# Substitutions in a minibinder against a bacterial Fic family protein

The target was a bacterial Fic family protein.

Target sequence: MQLRYSTIPFSDPPEPYCSDFAEMTAMIIYKLNKGHCFADGNKRTTLLIIMELIKDAYPVFYNDFFKGGLSIFLKDMIKRNLNEDDVINWVRYQYDLKYEISDVEAQIIYLIMQYKRHGFYDLAEERYKECLAVYGPSVALYKSMAKVYTCKGEYDKAINLYEQAIEGSKGKIDEFELLNLKFHRKKLLSRNTISKEEFSLYLKSVSGNRNG

Starting binder: SPNDEPIEVGRKALDVIIDLFGDDPPKIYKNGLKSVKEAVIKKAKELKADEELLKELVERIDKVAN

Computed backbone of the complex, before any changes:
Amino acid sequence: MQLRYSTIPFSDPPEPYCSDFAEMTAMIIYKLNKGHCFADGNKRTTLLIIMELIKDAYPVFYNDFFKGGLSIFLKDMIKRNLNEDDVINWVRYQYDLKYEISDVEAQIIYLIMQYKRHGFYDLAEERYKECLAVYGPSVALYKSMAKVYTCKGEYDKAINLYEQAIEGSKGKIDEFELLNLKFHRKKLLSRNTISKEEFSLYLKSVSGNRNG
Amino acid sequence: SPNDEPIEVGRKALDVIIDLFGDDPPKIYKNGLKSVKEAVIKKAKELKADEELLKELVERIDKVAN
């Protein structure tokens, strides 16, 4: 298991500066990538310049996975017209990975969940297929994609993935995680016997959208 | 011109840093601007970009990053 990457750029105060720094990095990415001067053929140059500009703030982009993730995110930012909050949330997840999760598979799974939260289900599925092909099946991958299928209304596909995650987790995950998988499976299986209001609240909770 | 693309992106990067932080950005972004300068020079030479535009951008970056 890799140690969490703990280098906070420079001598500034740890937690408040780190949070401000993620937001500043996100604003750089947003403002630079949103501009008109990035015509067709500019995408490689834009990626390079962003990477070099923020490298001390987020040096993991010299890791092939994070570089690929940034490249995909820059394209999605334009294609989906993402706003500042979307960019901030994405950058903060990259910082969280540096401190708490260094697993490349976990990074892909986080991207799937962010795409789910923002309704980009086709992009989530593309990341799922790539992750599955490279790393094979896993409980966390199946859970993340089952939530995407739930949001799409493809409930039988979601149930199938939850079932595979439950079967594959025998003795490999803690009891809280297992109960969570079983909860989701049960909710989907009972969707026609519980009230429409209860199921609607469940769907909102799975989507990750703000209850507003 | 397509050949001047690295210079245009580099200029935008500098402009964004100045907009956010002014003429004395945090050291992290001064170091980033130095790296941007080197990347722009390399790409501009590969594409045979406008040398006058490149010189002007490099001078602007150096003023902020040093």

All structures and outcomes below were computed, and none was confirmed by experiment.

## 1. E8->Q

Binder E8, in helix 1, had no consistent contact with the target. With E8->Q, the binder was predicted to bind about as strongly as the starting design, which remained the baseline. Q8 made no lasting contact either, so the charge here probably mattered little.

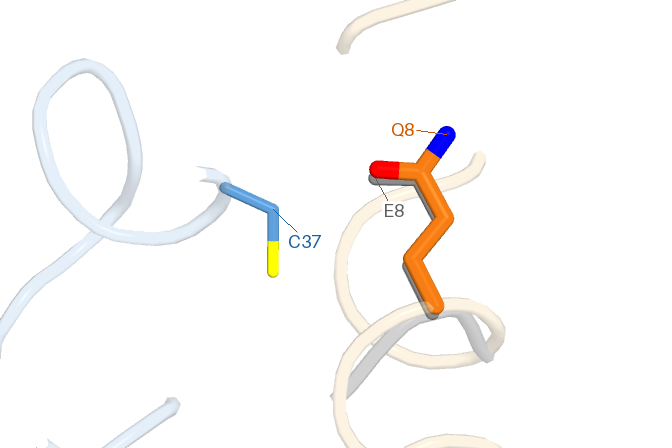
E8->Q near target C37, with the old side chain gray, the new one orange and target residues blue. Each close-up shows one of several predicted models, with close polar atoms joined by dashes; the text goes by what most predictions agree on, which may be fewer bonds.

## 2. L33->Y

Binder L33, in helix 2, rested against target L53. The L33->Y mutant performed far worse than the baseline in the prediction. It could not be placed reliably on the target. A rigid ring with a hydroxyl was probably a poor fit for this leucine-to-leucine contact.

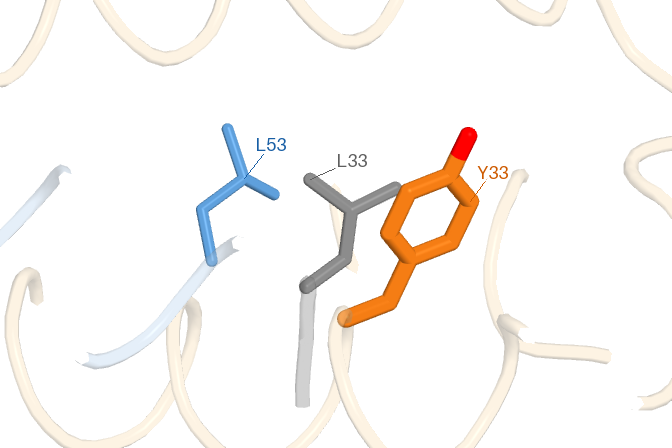
L33->Y overlaid on the baseline pose, with target L53.

## 3. S35->Q

Binder S35, in helix 2, touched target E52 and hydrogen-bonded to target K55. Relative to the baseline, S35->Q greatly weakened the predicted association. The binding arrangement became uncertain. Glutamine can also hydrogen-bond, but it may have been too long for a spot so close to the target.

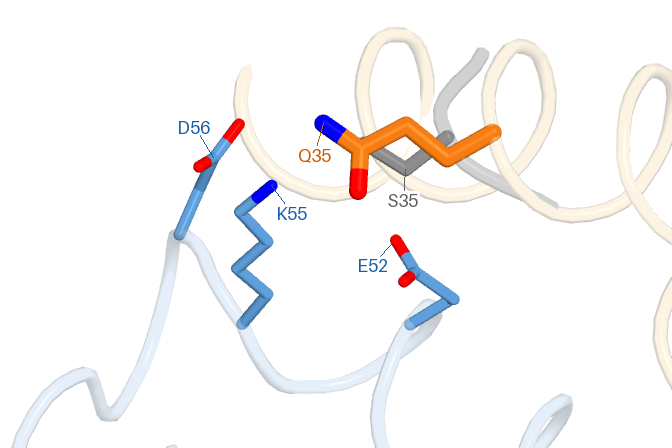
S35->Q with target E52, K55 and D56.

## 4. I17->R and Y29->R

Binder I17 (helix 1) sat against target I28 and L53, while binder Y29 (helix 2) touched target I28 and hydrogen-bonded to target T25. The mutant's modelled interaction lost a great deal of strength against the baseline. No dependable complex emerged. Burying charge on this hydrophobic patch was a likely cost, though either arginine could have been responsible.

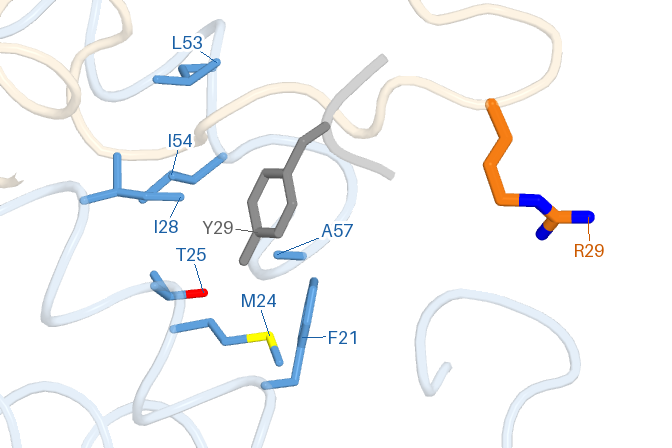
Y29->R overlaid on the baseline pose, with target residues including T25 and I28.

## 5. K12->R and S35->A

Binder K12, in helix 1, lay along target L32 and C37, and binder S35 met target E52 and K55. With both substitutions, the binder was expected to bind less strongly than the baseline. Its placement was unresolved. Arginine kept the charge but had a broader tip, and alanine removed a hydroxyl; their effects could not be separated.

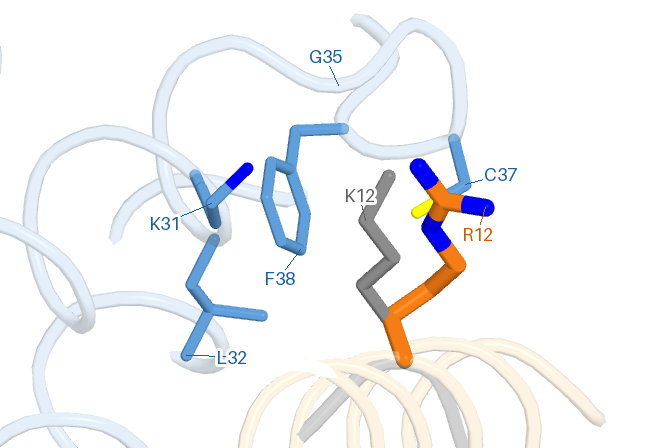
K12->R overlaid on the baseline pose, with target residues including L32 and C37.

## 6. V16->F

Binder V16, in helix 1, nestled against target I28 and K31. The V16->F mutant was predicted to perform far worse than the baseline. It had no trustworthy binding geometry. Phenylalanine preserved the hydrophobic character, so the likely problem was too much bulk for a valine-sized space.

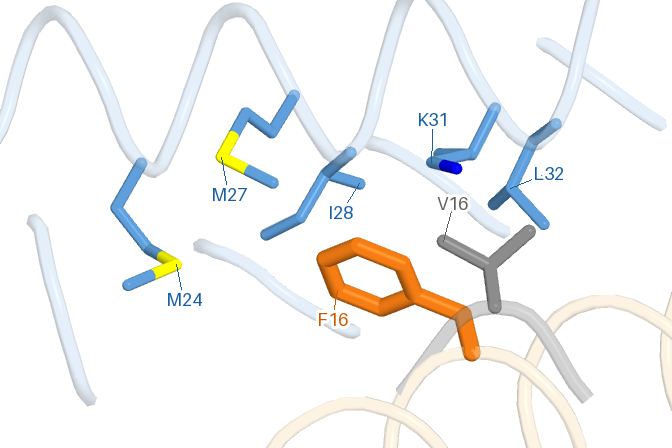
V16->F with target residues including I28, K31 and L32.

## 7. A13->N and F21->H

In the binder's helix 1, A13 touched target L32 and F21 touched target M24. Together, A13->N and F21->H sharply weakened the computed association relative to the baseline. The mutant's position on the target was unclear. Both substitutions put polar groups against nonpolar side chains, which plausibly hurt, but neither was tested alone.

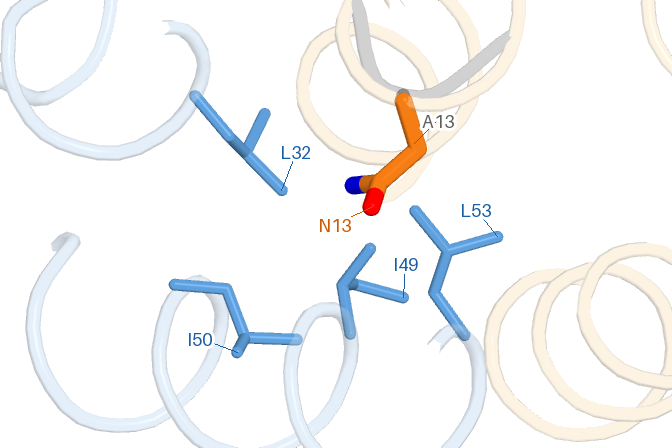
A13->N overlaid on the baseline pose, with target L32, I49, I50 and L53.

## 8. V9->T and N31->H

Binder V9 (helix 1) contacted target F38, T45 and I49, and binder N31 (helix 2) hydrogen-bonded to target D56. The mutant's predicted interaction lost strength against the baseline. No convincing arrangement was found. Threonine brought a hydroxyl into a mostly hydrophobic site and histidine changed the hydrogen-bonding geometry, so either might have contributed.

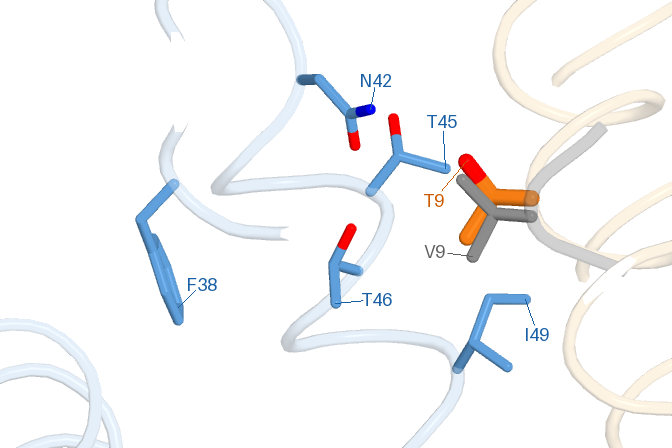
V9->T with target residues including F38, T45 and I49.

## 9. D19->W and F21->W

Binder D19, in helix 1, formed a salt bridge with target K31, and nearby binder F21 leaned on target M24. With tryptophan at both positions, the binder was predicted to bind far less strongly than the baseline. It could not be positioned with confidence. Losing the charge pair, crowding the surface with large rings, or both could explain this.

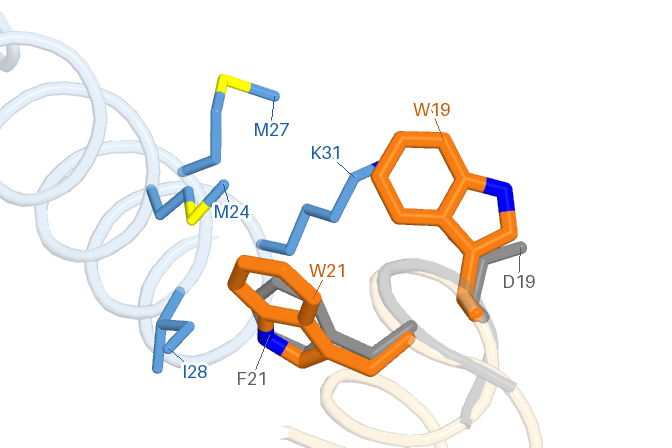
D19->W and F21->W overlaid on the baseline pose, with target M24, M27, I28 and K31.

## 10. V16->E

Binder V16 sat against target I28 and K31. In the prediction, the V16->E mutant performed far worse than the baseline. Its binding mode was uncertain. Glutamate might in principle have paired with that lysine, but this result and V16->F together suggested that the site needed something both compact and nonpolar.

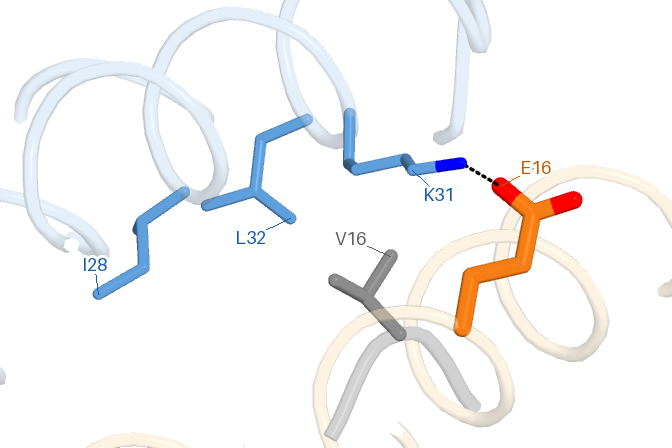
V16->E with target I28, K31 and L32.

## 11. F21->A

The ring of binder F21 lay against target M24. Relative to the baseline, F21->A severely weakened the modelled association. No reliable complex was obtained. Alanine probably left too little hydrophobic surface to cover the methionine. The histidine and tryptophan mutants, though each carried a second substitution, were also consistent with a preference for phenylalanine's size and nonpolar character.

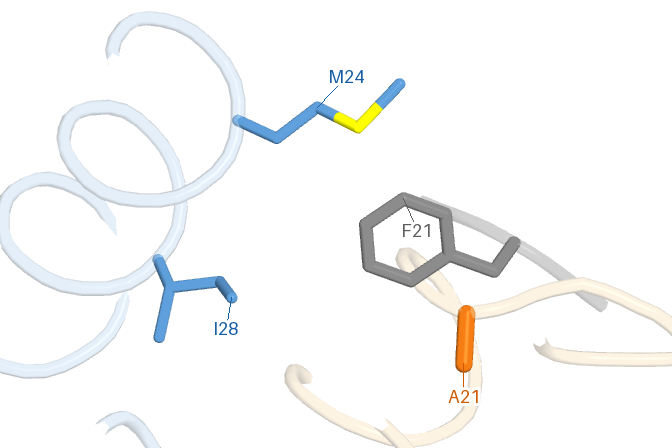
F21->A overlaid on the baseline pose, with target M24 and I28.

## 12. E5->F and I17->R

Binder E5, early in helix 1, touched target N42, and binder I17 met target I28 and L53. The mutant's computed interaction was far weaker than the baseline's. Its placement was again doubtful. Both mutants containing R17 had suffered heavily, which cast suspicion on a charge between two hydrophobic residues, but a cost from F5 could not be excluded.

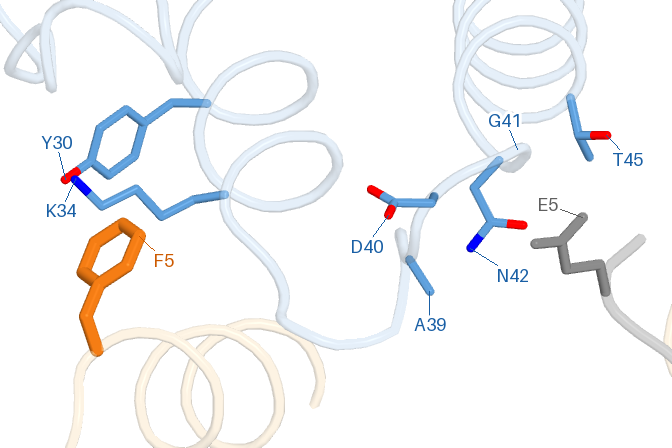
E5->F overlaid on the baseline pose, with target residues including N42 and T45.

## 13. P6->V

Binder P6, in helix 1, only grazed target T45. With P6->V, the binder was predicted to bind more strongly, and this mutant became the baseline. V6 settled against T45. Its branched side chain probably reached the threonine's methyl group better than the proline ring had, turning a marginal contact into a useful one.

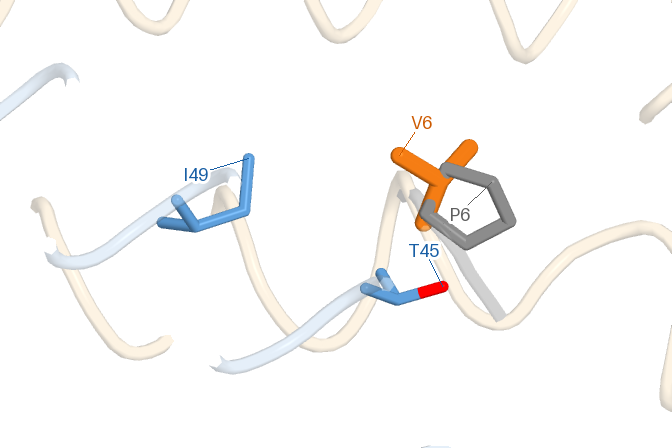
P6->V with target T45 and I49.

## 14. E5->Q and K43->R

In the new baseline, binder E5 touched and hydrogen-bonded to target N42, while binder K43 (helix 2) just brushed target L48. The mutant was predicted to perform on par with the baseline and was not carried forward.

Q5 still touched N42 but hydrogen-bonded to target T45 instead, and R43 had no persistent contact. Binder V16 gained a contact with target L32, binder I28 lost one with target D56, and binder S35 lost its hydrogen bond to target K55. These small shifts may have cancelled out.

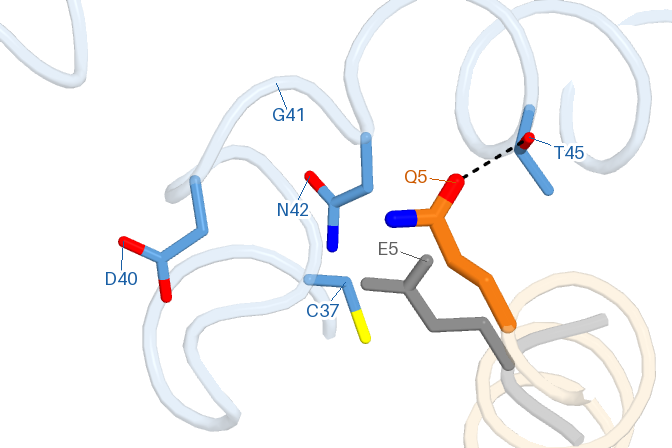
E5->Q with target residues including N42 and T45.

## 15. E8->I and A39->V

Binder E8 made no regular target contact, and binder A39, in helix 2, hardly reached target L48 and E52. Relative to the baseline, E8->I with A39->V greatly strengthened the predicted association, and both were carried forward.

V39 fitted against L48 and E52, while I8 remained out of steady contact. The hydrogen bond from binder N31 to target D56 disappeared, so it was apparently dispensable. Valine's extra methyl groups may have filled a gap, but neither substitution was tested alone, and I8 could have helped indirectly.

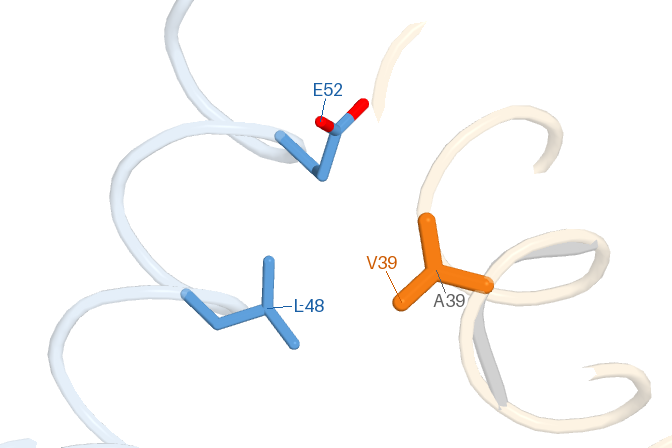
A39->V with target L48 and E52, the earlier binder overlaid on the new pose.

## 16. V39->L

Binder V39 was in contact with target L48 and E52. The V39->L mutant's modelled interaction lost strength against the baseline, so valine stayed. L39 kept L48 but exchanged E52 for target I49, and the bond between binder N31 and target D56 returned. With alanine falling short and leucine reaching elsewhere, valine appeared to be the best size tried for this spot.

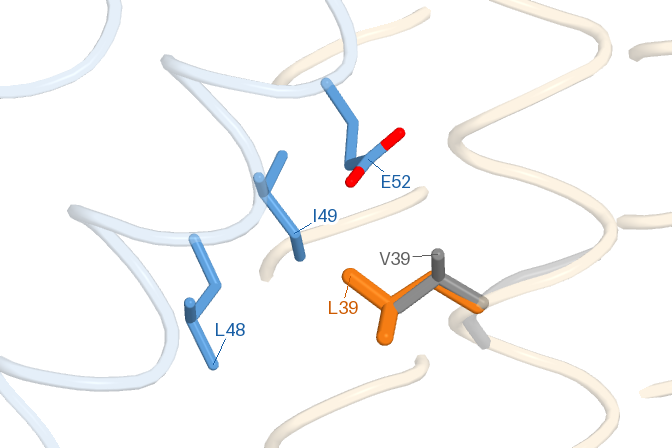
V39->L with target L48, I49 and E52.

## 17. G22->S and L33->F

Binder G22, in the loop after helix 1, had no stable target contact, and binder L33 rested against target L53. With both substitutions, the binder was expected to bind far less strongly than the baseline. No credible placement emerged. The result echoed L33->Y and suggested that an aromatic ring fitted poorly there even without a hydroxyl, although replacing glycine could also have strained the loop.

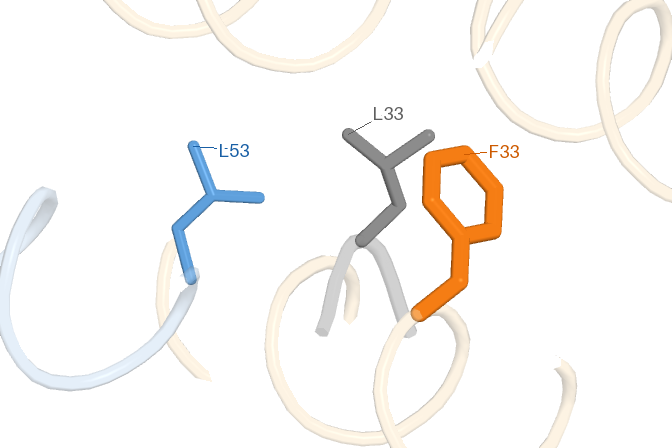
L33->F overlaid on the baseline pose, with target L53.

## 18. I41->V

Binder I41, in helix 2, did not consistently touch the target. The I41->V mutant was predicted to perform worse than the baseline and was dropped. V41 made no lasting contact either, so the interface did not explain the loss. Looser packing within the binder was one possibility.

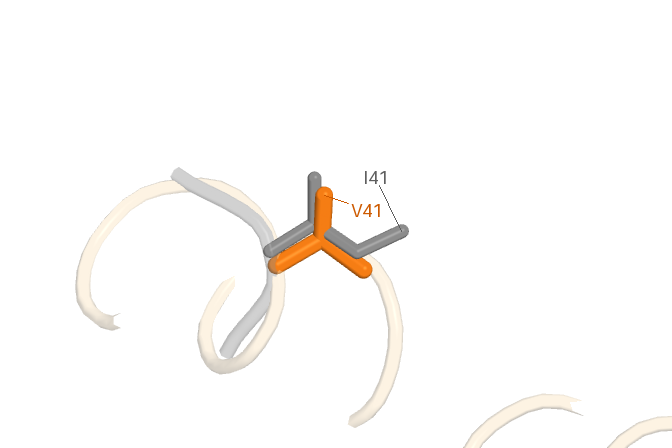
I41->V, with no target residue close enough to be drawn.

## The final design and what the target favored

The best design was mutant 15, carrying P6->V, E8->I and A39->V. It was predicted to bind far better than the starting design, with a confidently modelled interface.

Final binder: SPNDEVIIVGRKALDVIIDLFGDDPPKIYKNGLKSVKEVVIKKAKELKADEELLKELVERIDKVAN

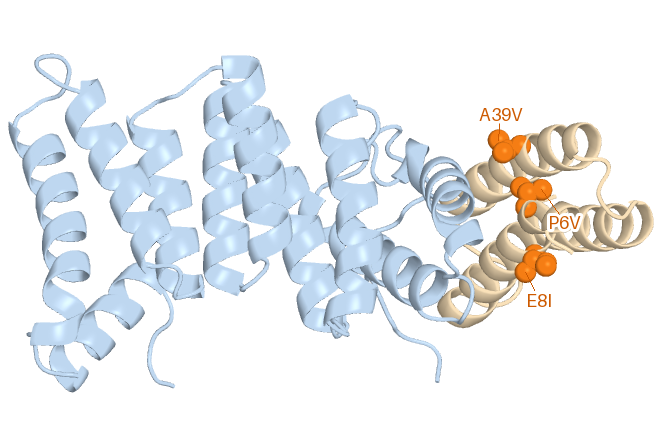
The final complex, with the target pale blue, the binder pale orange and the side chains that differ from the start as orange spheres.

The predictions favored closely fitted nonpolar side chains on the target's helical surface. Binder A13, V16, I17, L20, F21, Y29 and L33 covered target M24, M27, I28, K31, L32 and L53, and binder I28 met target F21, D56 and A57. Single substitutions supported a compact nonpolar residue at binder position 16, phenylalanine at 21 and leucine at 33. Binder V9 and V36 both contacted target I49, and valine was also favored at binder positions 6, against target T45, and 39, against target L48 and E52. I8 accompanied V39, with its own contribution unknown.

Among the polar residues, the final model retained binder D19's salt bridge to target K31, binder E5's hydrogen bond to the backbone of target N42, binder K12 along target L32 and C37, and the small binder S35 beside target E52.

The predictions argued against bulk or negative charge at binder position 16, tyrosine at 33, glutamine at 35, leucine at 39, and trimming F21 or I41. Paired substitutions also cautioned, less firmly, against polar or charged residues at 9, 13 and 17. Both predicted gains came from mutants that placed a valine where the binder had only just reached the target.